Target: bacterial DUF234 domain-containing protein.

Target sequence: MYKYKSAIEIENFDYVKQIVKRDFSLYSGRFLEKYFCEKLKLKKKYSQIGTYWERANQNEIDILAIDDLEKKIKIAEVKINPKKIDLEILKQKAKKIESKFKAYDIEYLGYSLENM

Starting minibinder sequence: DDDKDIVEIMAIMVRRMSKNDPESLPYKIIRGMFVNAVMLFPDAYLQFLRENPDKIEEVKKILSQ

The two are predicted to dock like this:
């Protein structure tokens, strides 16, 4: 009945490695997001700072920081490895924000270990 | 391929730790991530040491805390 467990266990071992990598990236990324959000809060320039999620478009932006007085917005992607930051993809994800905040000057940037 | 990414991250972590005060928040965060990476990815750690022999003494100090 369970004579094929060894083949399943070999595939499950590779699958377990993928889960471990994903979980490490997720939890490490959460700490980086919190660190950079706190760093932005200390500047005392922003009326709003946080993670932004658009349910309809299934878009997630790691950091959205809005300065309503100066009409400036920072949109940032956070990655552990700087080589995985893609600002062109970030700009595409932020299309609705651009249309909603047309009078604002929007800066797109990446935060990683290199910025710590 | 994925191990190469972890090796790159380990190198960045050690370099950024050397540029931060050990009592600082960024140092403490990076050290926690580095310790976890070493425990979870031992083959990548061995490869990191092979590629960065000049950093072995610093890594020993980091891990002995």
């Amino acid at each position: 009945m369970y004579k094929y467990k060894s083949a399943i266990e070999i595939e499950n071992f590779d699958y377990v490695k993928q889960i471990v990598k994903r979980d490490f990236s997720l939890y490490s990324g959460r700490f980086l997001e919190k660190y950079f959000c706190e760093k932005l809060k200390l500047k005392k320039k922003y009326s709003q700072i946080g993670t932004y999620w658009e349910r309809a478009n299934q878009n997630e932006i790691d950091i959205l920081a809005i300065d309503d007085l100066e009409k400036k917005i920072k949109i940032a992607e956070v990655k552990i490895n700087p080589k995985k930051i893609d600002l062109e993809i970030l700009k595409q994800k932020a299309k609705k924000i651009e249309s909603k905040f047309k009078a604002y000057d929007i800066e797109y940037l990446g935060y990683s270990l290199e910025n710590m | 391929d994925d191990d190469k990414d972890i090796v790159e991250i380990m190198a960045i972590m050690v370099r950024r730790m050397s540029k931060n005060d050990p009592e600082s928040l960024p140092y403490k965060i990076i050290r926690g991530m580095f310790v976890n990476a070493v425990m979870l990815f031992p083959d990548a750690y061995l490869q990191f040491l092979r590629e960065n022999p000049d950093k072995i003494e610093e890594v020993k100090k980091i891990l002995s805390q």

All structures and effects on binding described here were predicted computationally, not measured in a laboratory.

## Candidate 1: E8Q+F41N

With E8Q+F41N, the binder was predicted to bind much worse than the starting design. E8, in helix 1, had formed a salt bridge with target K83 and a hydrogen bond with target N81, while loop residue F41 had rested against target V20, K21 and F24. The candidate could not be placed reliably, so the lost charge and lost aromatic ring remained only possible causes.

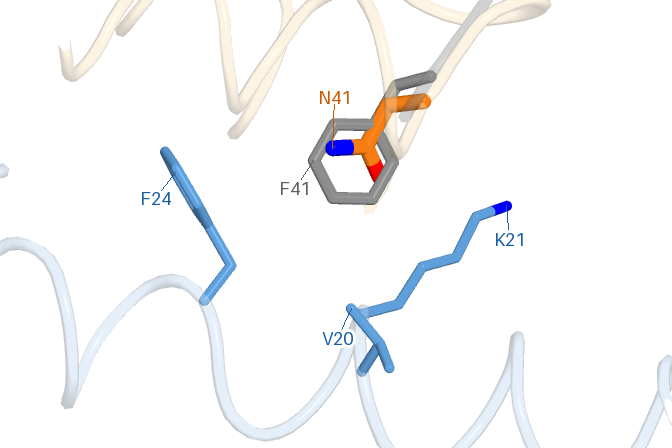
F41N beside target V20, K21 and F24, with the old side chain in gray, the new one in orange and target residues in blue. Throughout, dashed lines are the polar contacts of just the one model drawn; the text goes by what most predictions agree on, which may be fewer bonds.

## Candidate 2: E8Y+I9M

E8Y+I9M, both in helix 1, was predicted to destabilize the starting complex severely. Tyrosine could not reproduce the salt bridge to target K83, and flexible methionine replaced a branched side chain that had fitted against target I80 and N81. No dependable binding mode emerged to show which mattered more.

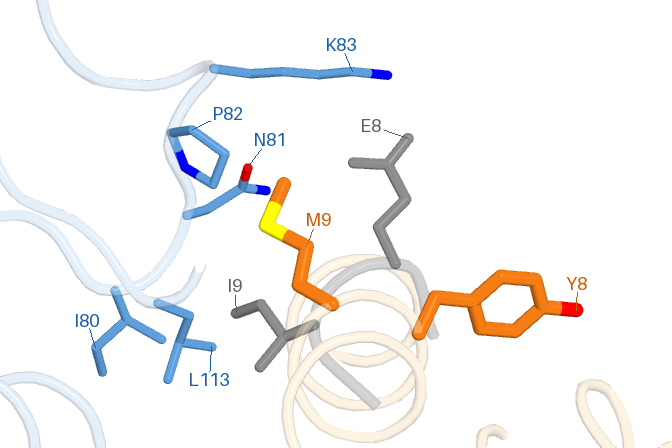
E8Y and I9M, overlaid on the earlier design's pose, with target I80, N81, P82, K83 and L113.

## Candidate 3: E8W+I12H

The E8W+I12H candidate was predicted to bind far worse than the starting design, and its position on the target was uncertain. Besides removing the acid facing target K83, it replaced I12, which had reached from helix 1 to target P82, L113 and E114. A polar histidine may have suited that largely nonpolar patch poorly.

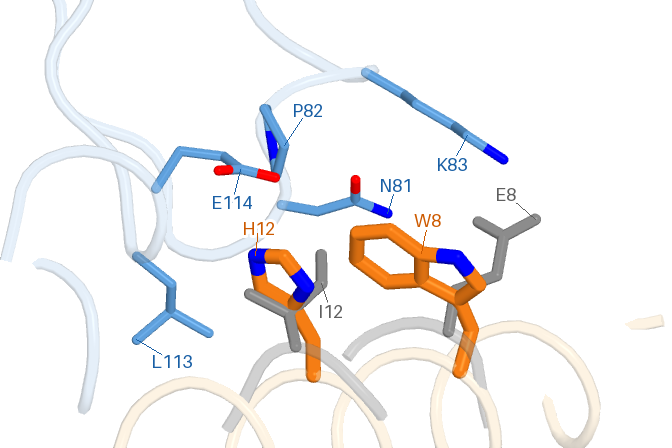
E8W and I12H near target N81, P82, K83, L113 and E114.

## Candidate 4: D5E+P26E

D5E+P26E was predicted to stabilize the complex greatly, and this candidate became the current lead. In helix 1, the longer E5 kept the salt bridge to target K84 and added one to target K21. In helix 2, E26 retained proline's contacts with target Y35 and M116, while gaining a hydrogen bond to that tyrosine and a salt bridge to target K39.

Pairing acids with these lysines apparently outweighed losses elsewhere, including the hydrogen bond from binder E8 to target N81. The two mutations' contributions could not be separated.

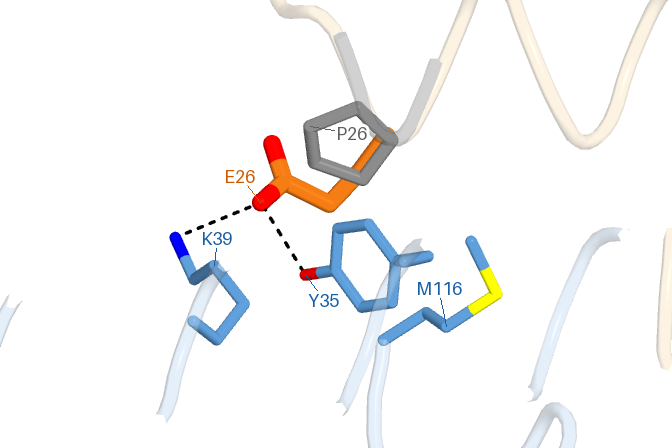
P26E with target Y35, K39 and M116.

## Candidate 5: D3N+F41H

Carrying D3N+F41H, the binder was predicted to bind worse than the current lead. D3, in helix 1, had only grazed target K17, whereas F41 had lain against target V20, K21 and F24. Neither replacement held a steady contact. The binder shifted, its M33 moving from target L32 to I80 and L113, and its L40 leaving target V20. Phenylalanine may therefore have helped anchor this end of the interface.

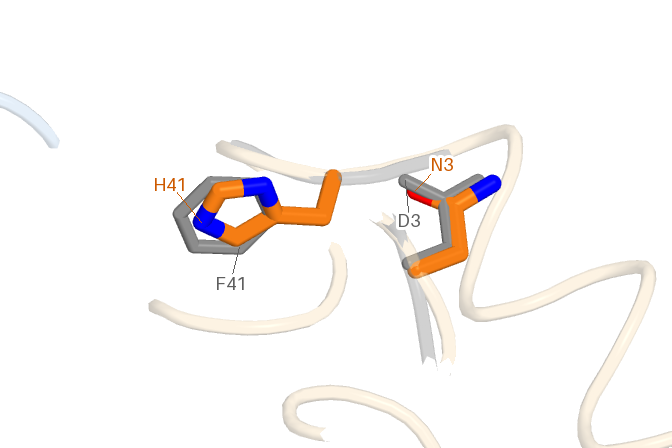
D3N and F41H, with the old binder overlaid on the new pose and no target residue near enough to draw.

## Candidate 6: D2E+A37L

D2E+A37L left predicted binding essentially unchanged and was not retained. Binder position 2, at the start of helix 1, exchanged a marginal contact with target K21 for one with target K17. In helix 2, L37 met target F24 as alanine had, but binder F41 lost touch with that ring, suggesting that the added bulk merely redistributed the packing.

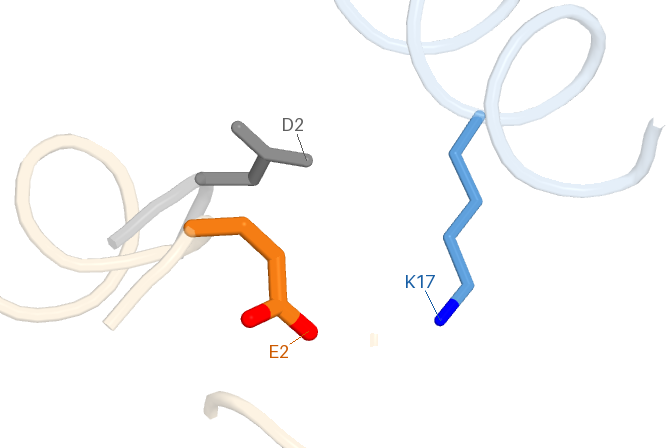
D2E near target K17.

## Candidate 7: E5D+M13Q

A large destabilization was predicted for E5D+M13Q relative to the current lead, with no reliable placement of the binder. The shorter aspartate had reached target K84 but not K21 in the starting design. Glutamine put a polar amide where M13, also in helix 1, had contacted hydrophobic target L113. Either change could have contributed.

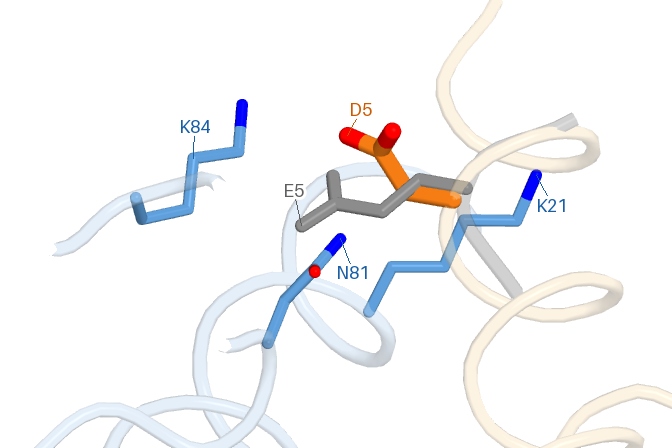
E5D with target K21, N81 and K84.

## Candidate 8: R16K+E26P

The R16K+E26P candidate was predicted to bind much worse than the current lead. Proline still touched target Y35 and M116 but gave up the hydrogen bond to the tyrosine and the salt bridge to target K39. In helix 1, K16 bonded to the backbone of target E114 instead of M116, and binder N20 also lost its bond to target M116. These polar losses at two sites plausibly explained the decline.

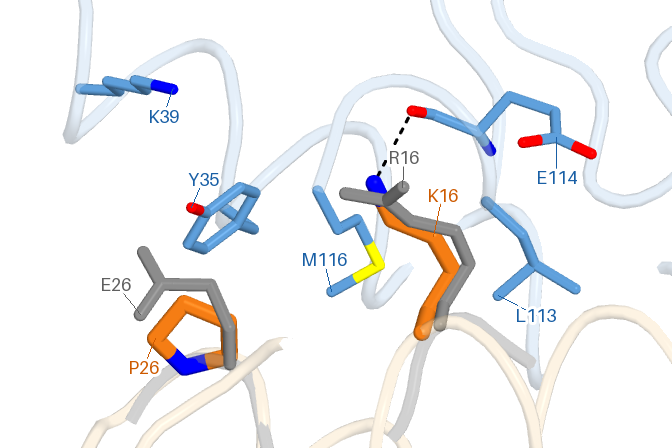
R16K and E26P with target Y35, K39, L113, E114 and M116.

## Candidate 9: D2E+R15W

Introducing D2E+R15W was predicted to destabilize the complex strongly. Binder position 2 stayed peripheral, while W15 in helix 1 lay against target E114 without arginine's salt bridge. Despite some new hydrogen bonds, the links from binder E5 to target K84 and from binder R16 to target M116 also disappeared. Because D2E had been tolerated in candidate 6, R15W was the likelier cause.

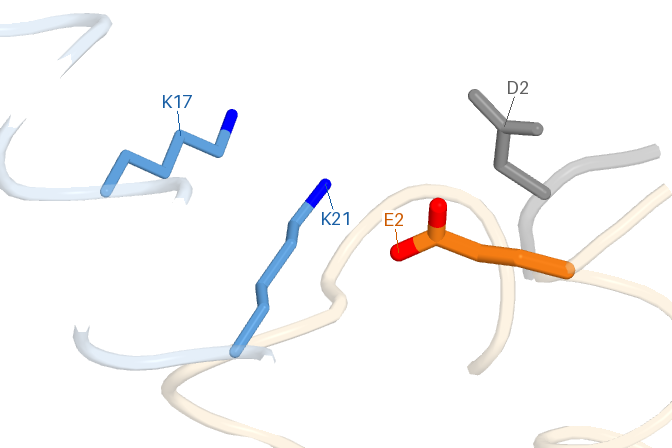
D2E near target K17 and K21.

## Candidate 10: I29M+L46E

With I29M+L46E, the binder was predicted to bind better, and it became the current lead, retaining D5E+P26E. In helix 2, M29 contacted target F31, Y35 and M116, just as isoleucine had. Position 46, in helix 3, had no steady target contact before or after.

Binder I12 regained contact with target E114, and binder M33 with target S28. Flexible methionine may have let the helices settle more closely, although an indirect effect of E46 could not be excluded.

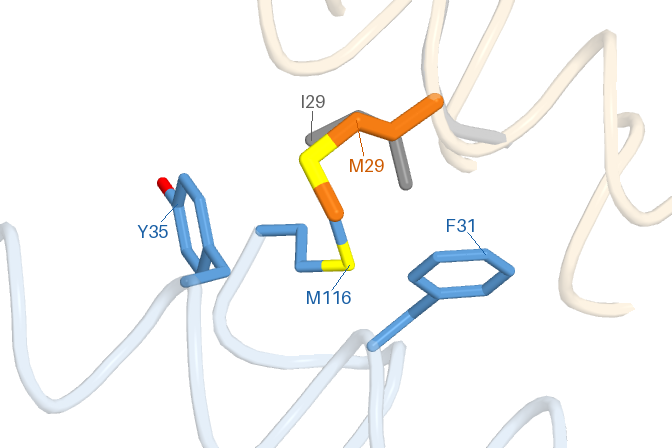
I29M with target F31, Y35 and M116.

## Candidate 11: R16K+M29I

R16K+M29I was predicted to destabilize the complex relative to the current lead. K16 hydrogen-bonded to the backbone of target E114 as well as M116, arginine's partner. However, I29 lacked methionine's contact with target F31, and binder I12 separated from target E114. The extra bond apparently did not compensate, though neither mutation was tested alone.

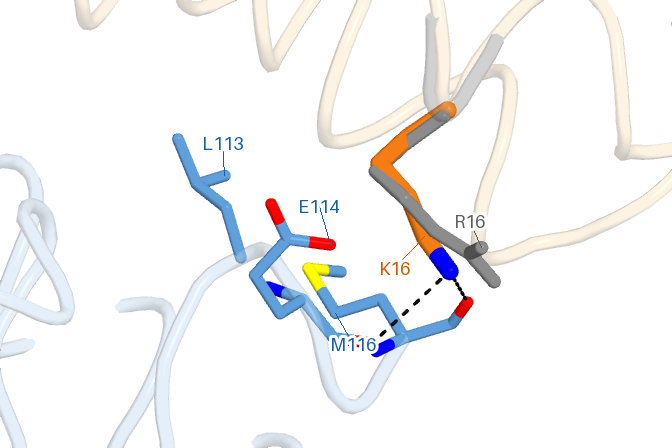
R16K with target L113, E114 and M116.

## Candidate 12: L25A+M29R

The helix 2 pair L25A+M29R gave a binder predicted to bind far worse, with no trustworthy bound arrangement. L25 had leaned on target Y35, and M29 on target F31, Y35 and M116. Shortening one hydrophobic side chain and placing a charge at the other position probably disrupted packing on this aromatic patch.

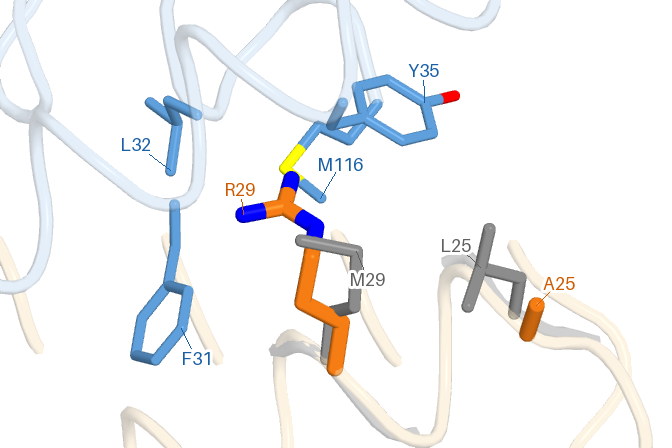
L25A and M29R, overlaid on the earlier design's pose, with target F31, L32, Y35 and M116.

## Candidate 13: K4E+M33L

The K4E+M33L candidate was predicted to bind about as well as the current lead, which stayed in place. Position 4, in helix 1, made no steady contact with either charge. In helix 2, L33 kept methionine's contact with target S28 and traded target L32 for Y27 and F31, suggesting that this site accepted either hydrophobic shape.

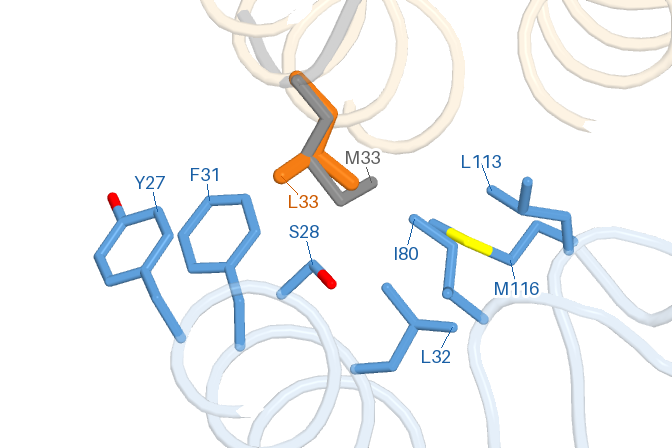
M33L amid target residues including Y27, S28, F31 and L32.

## Candidate 14: D21S+M33L

No appreciable change in stability was predicted for D21S+M33L, and it was not carried forward. Binder loop position 21 formed no lasting target contact as either residue. L33 again touched target S28 and F31 rather than L32, supporting the inference that leucine could stand in for methionine here.

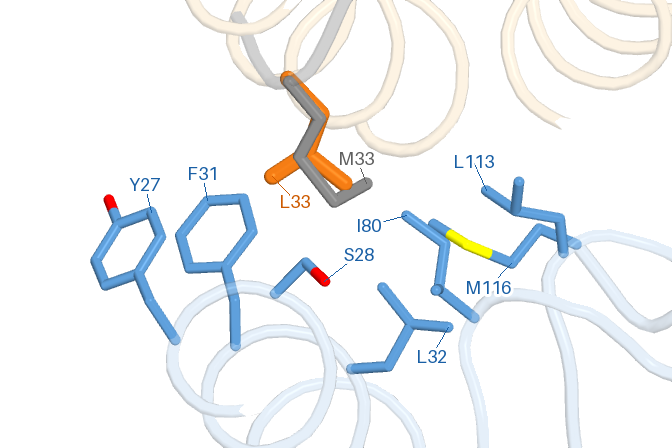
M33L with target Y27, S28, F31, L32, I80, L113 and M116.

## Candidate 15: L25Y+I30V

After L25Y+I30V in helix 2, the binder was predicted to bind worse than the current lead. Y25 still contacted target Y35, V30 still contacted target M116, and binder M29 and M33 even gained neighbors. The contacts did not account for the decline.

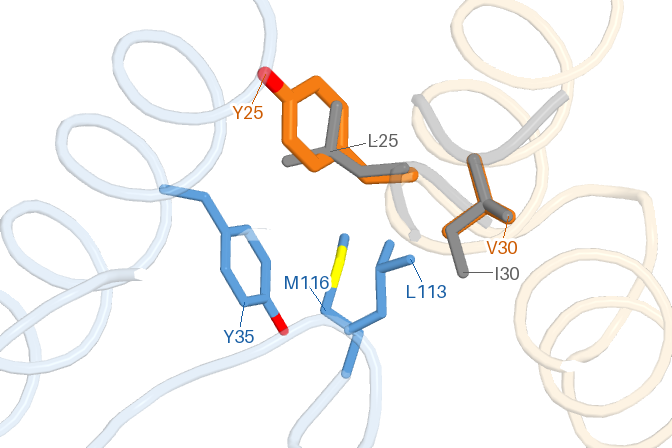
L25Y and I30V with target Y35, L113 and M116.

## Candidate 16: R16I+M29K

R16I+M29K was predicted to destabilize the complex severely, leaving the binding mode unresolved. Isoleucine's side chain could not donate arginine's hydrogen bond to the backbone of target M116. Lysine brought a charge to the position facing target F31, Y35 and M116, which may have been as unfavorable as arginine appeared to be in candidate 12.

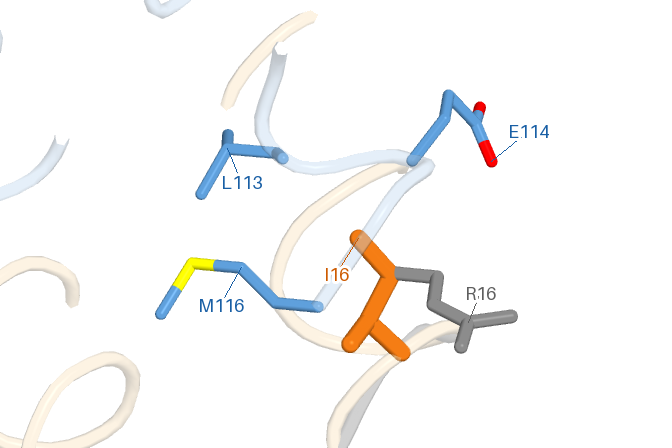
R16I, overlaid on the earlier design's pose, with target L113, E114 and M116.

## Candidate 17: I9L+E26Q

The I9L+E26Q candidate was predicted to bind worse than the current lead. L9 preserved isoleucine's contacts with target I80 and N81. Q26 kept the hydrogen bond to target Y35 but lost the salt bridge to target K39 and the contact with target M116. Together with candidates 4 and 8, this pointed to a role for negative charge at binder position 26, although I9L may also have contributed.

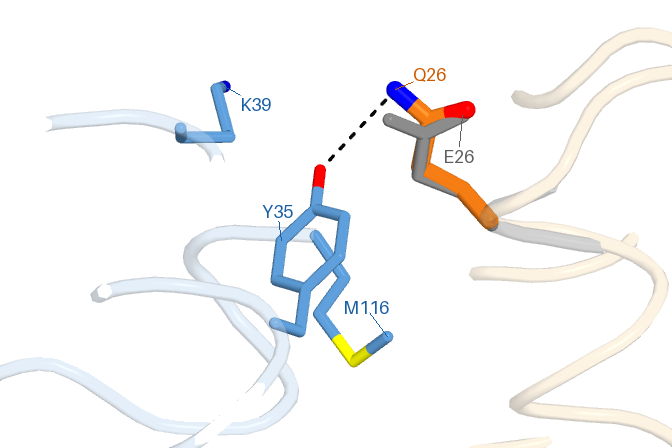
E26Q with target Y35, K39 and M116.

## Final design

Candidate 10 was the best overall. It carried D5E+P26E+I29M+L46E and was predicted to bind much better than the starting design, with a confidently modelled interface.

Final sequence: DDDKEIVEIMAIMVRRMSKNDPESLEYKMIRGMFVNAVMLFPDAYEQFLRENPDKIEEVKKILSQ

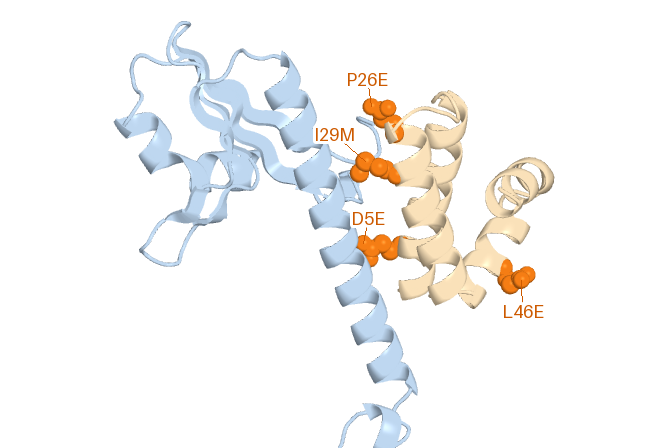
The whole final complex, with the target in pale blue, the binder in pale orange and side chains that differ from the start as orange spheres.

## What the predictions favored

Because mutations came in pairs, preferences at single positions remained inferences. The predictions favored a hydrophobic binder face: I9, I12 and M13 against target I80, P82 and L113; L25, M29 and I30 against target F31, Y35 and M116; and A37, L40 and F41 against target V20 and F24. Methionine appeared preferable at binder position 29, while positions 33 and 37 tolerated leucine.

Around this face, they favored complementary charges: glutamate at binder position 5 for target K21 and K84, at 8 for target K83, and at 26 for target K39 and Y35, with arginine at 15 for target E114. Binder R16 and N20 supplied hydrogen bonds to the backbone of target M116.

The changes to avoid, according to the predictions, were removing those salt bridges, replacing R16, placing a positive charge at position 29, and putting polar side chains at positions 12, 13 or 41. Binder positions 2, 4 and 21, which had little or no target contact, appeared more forgiving.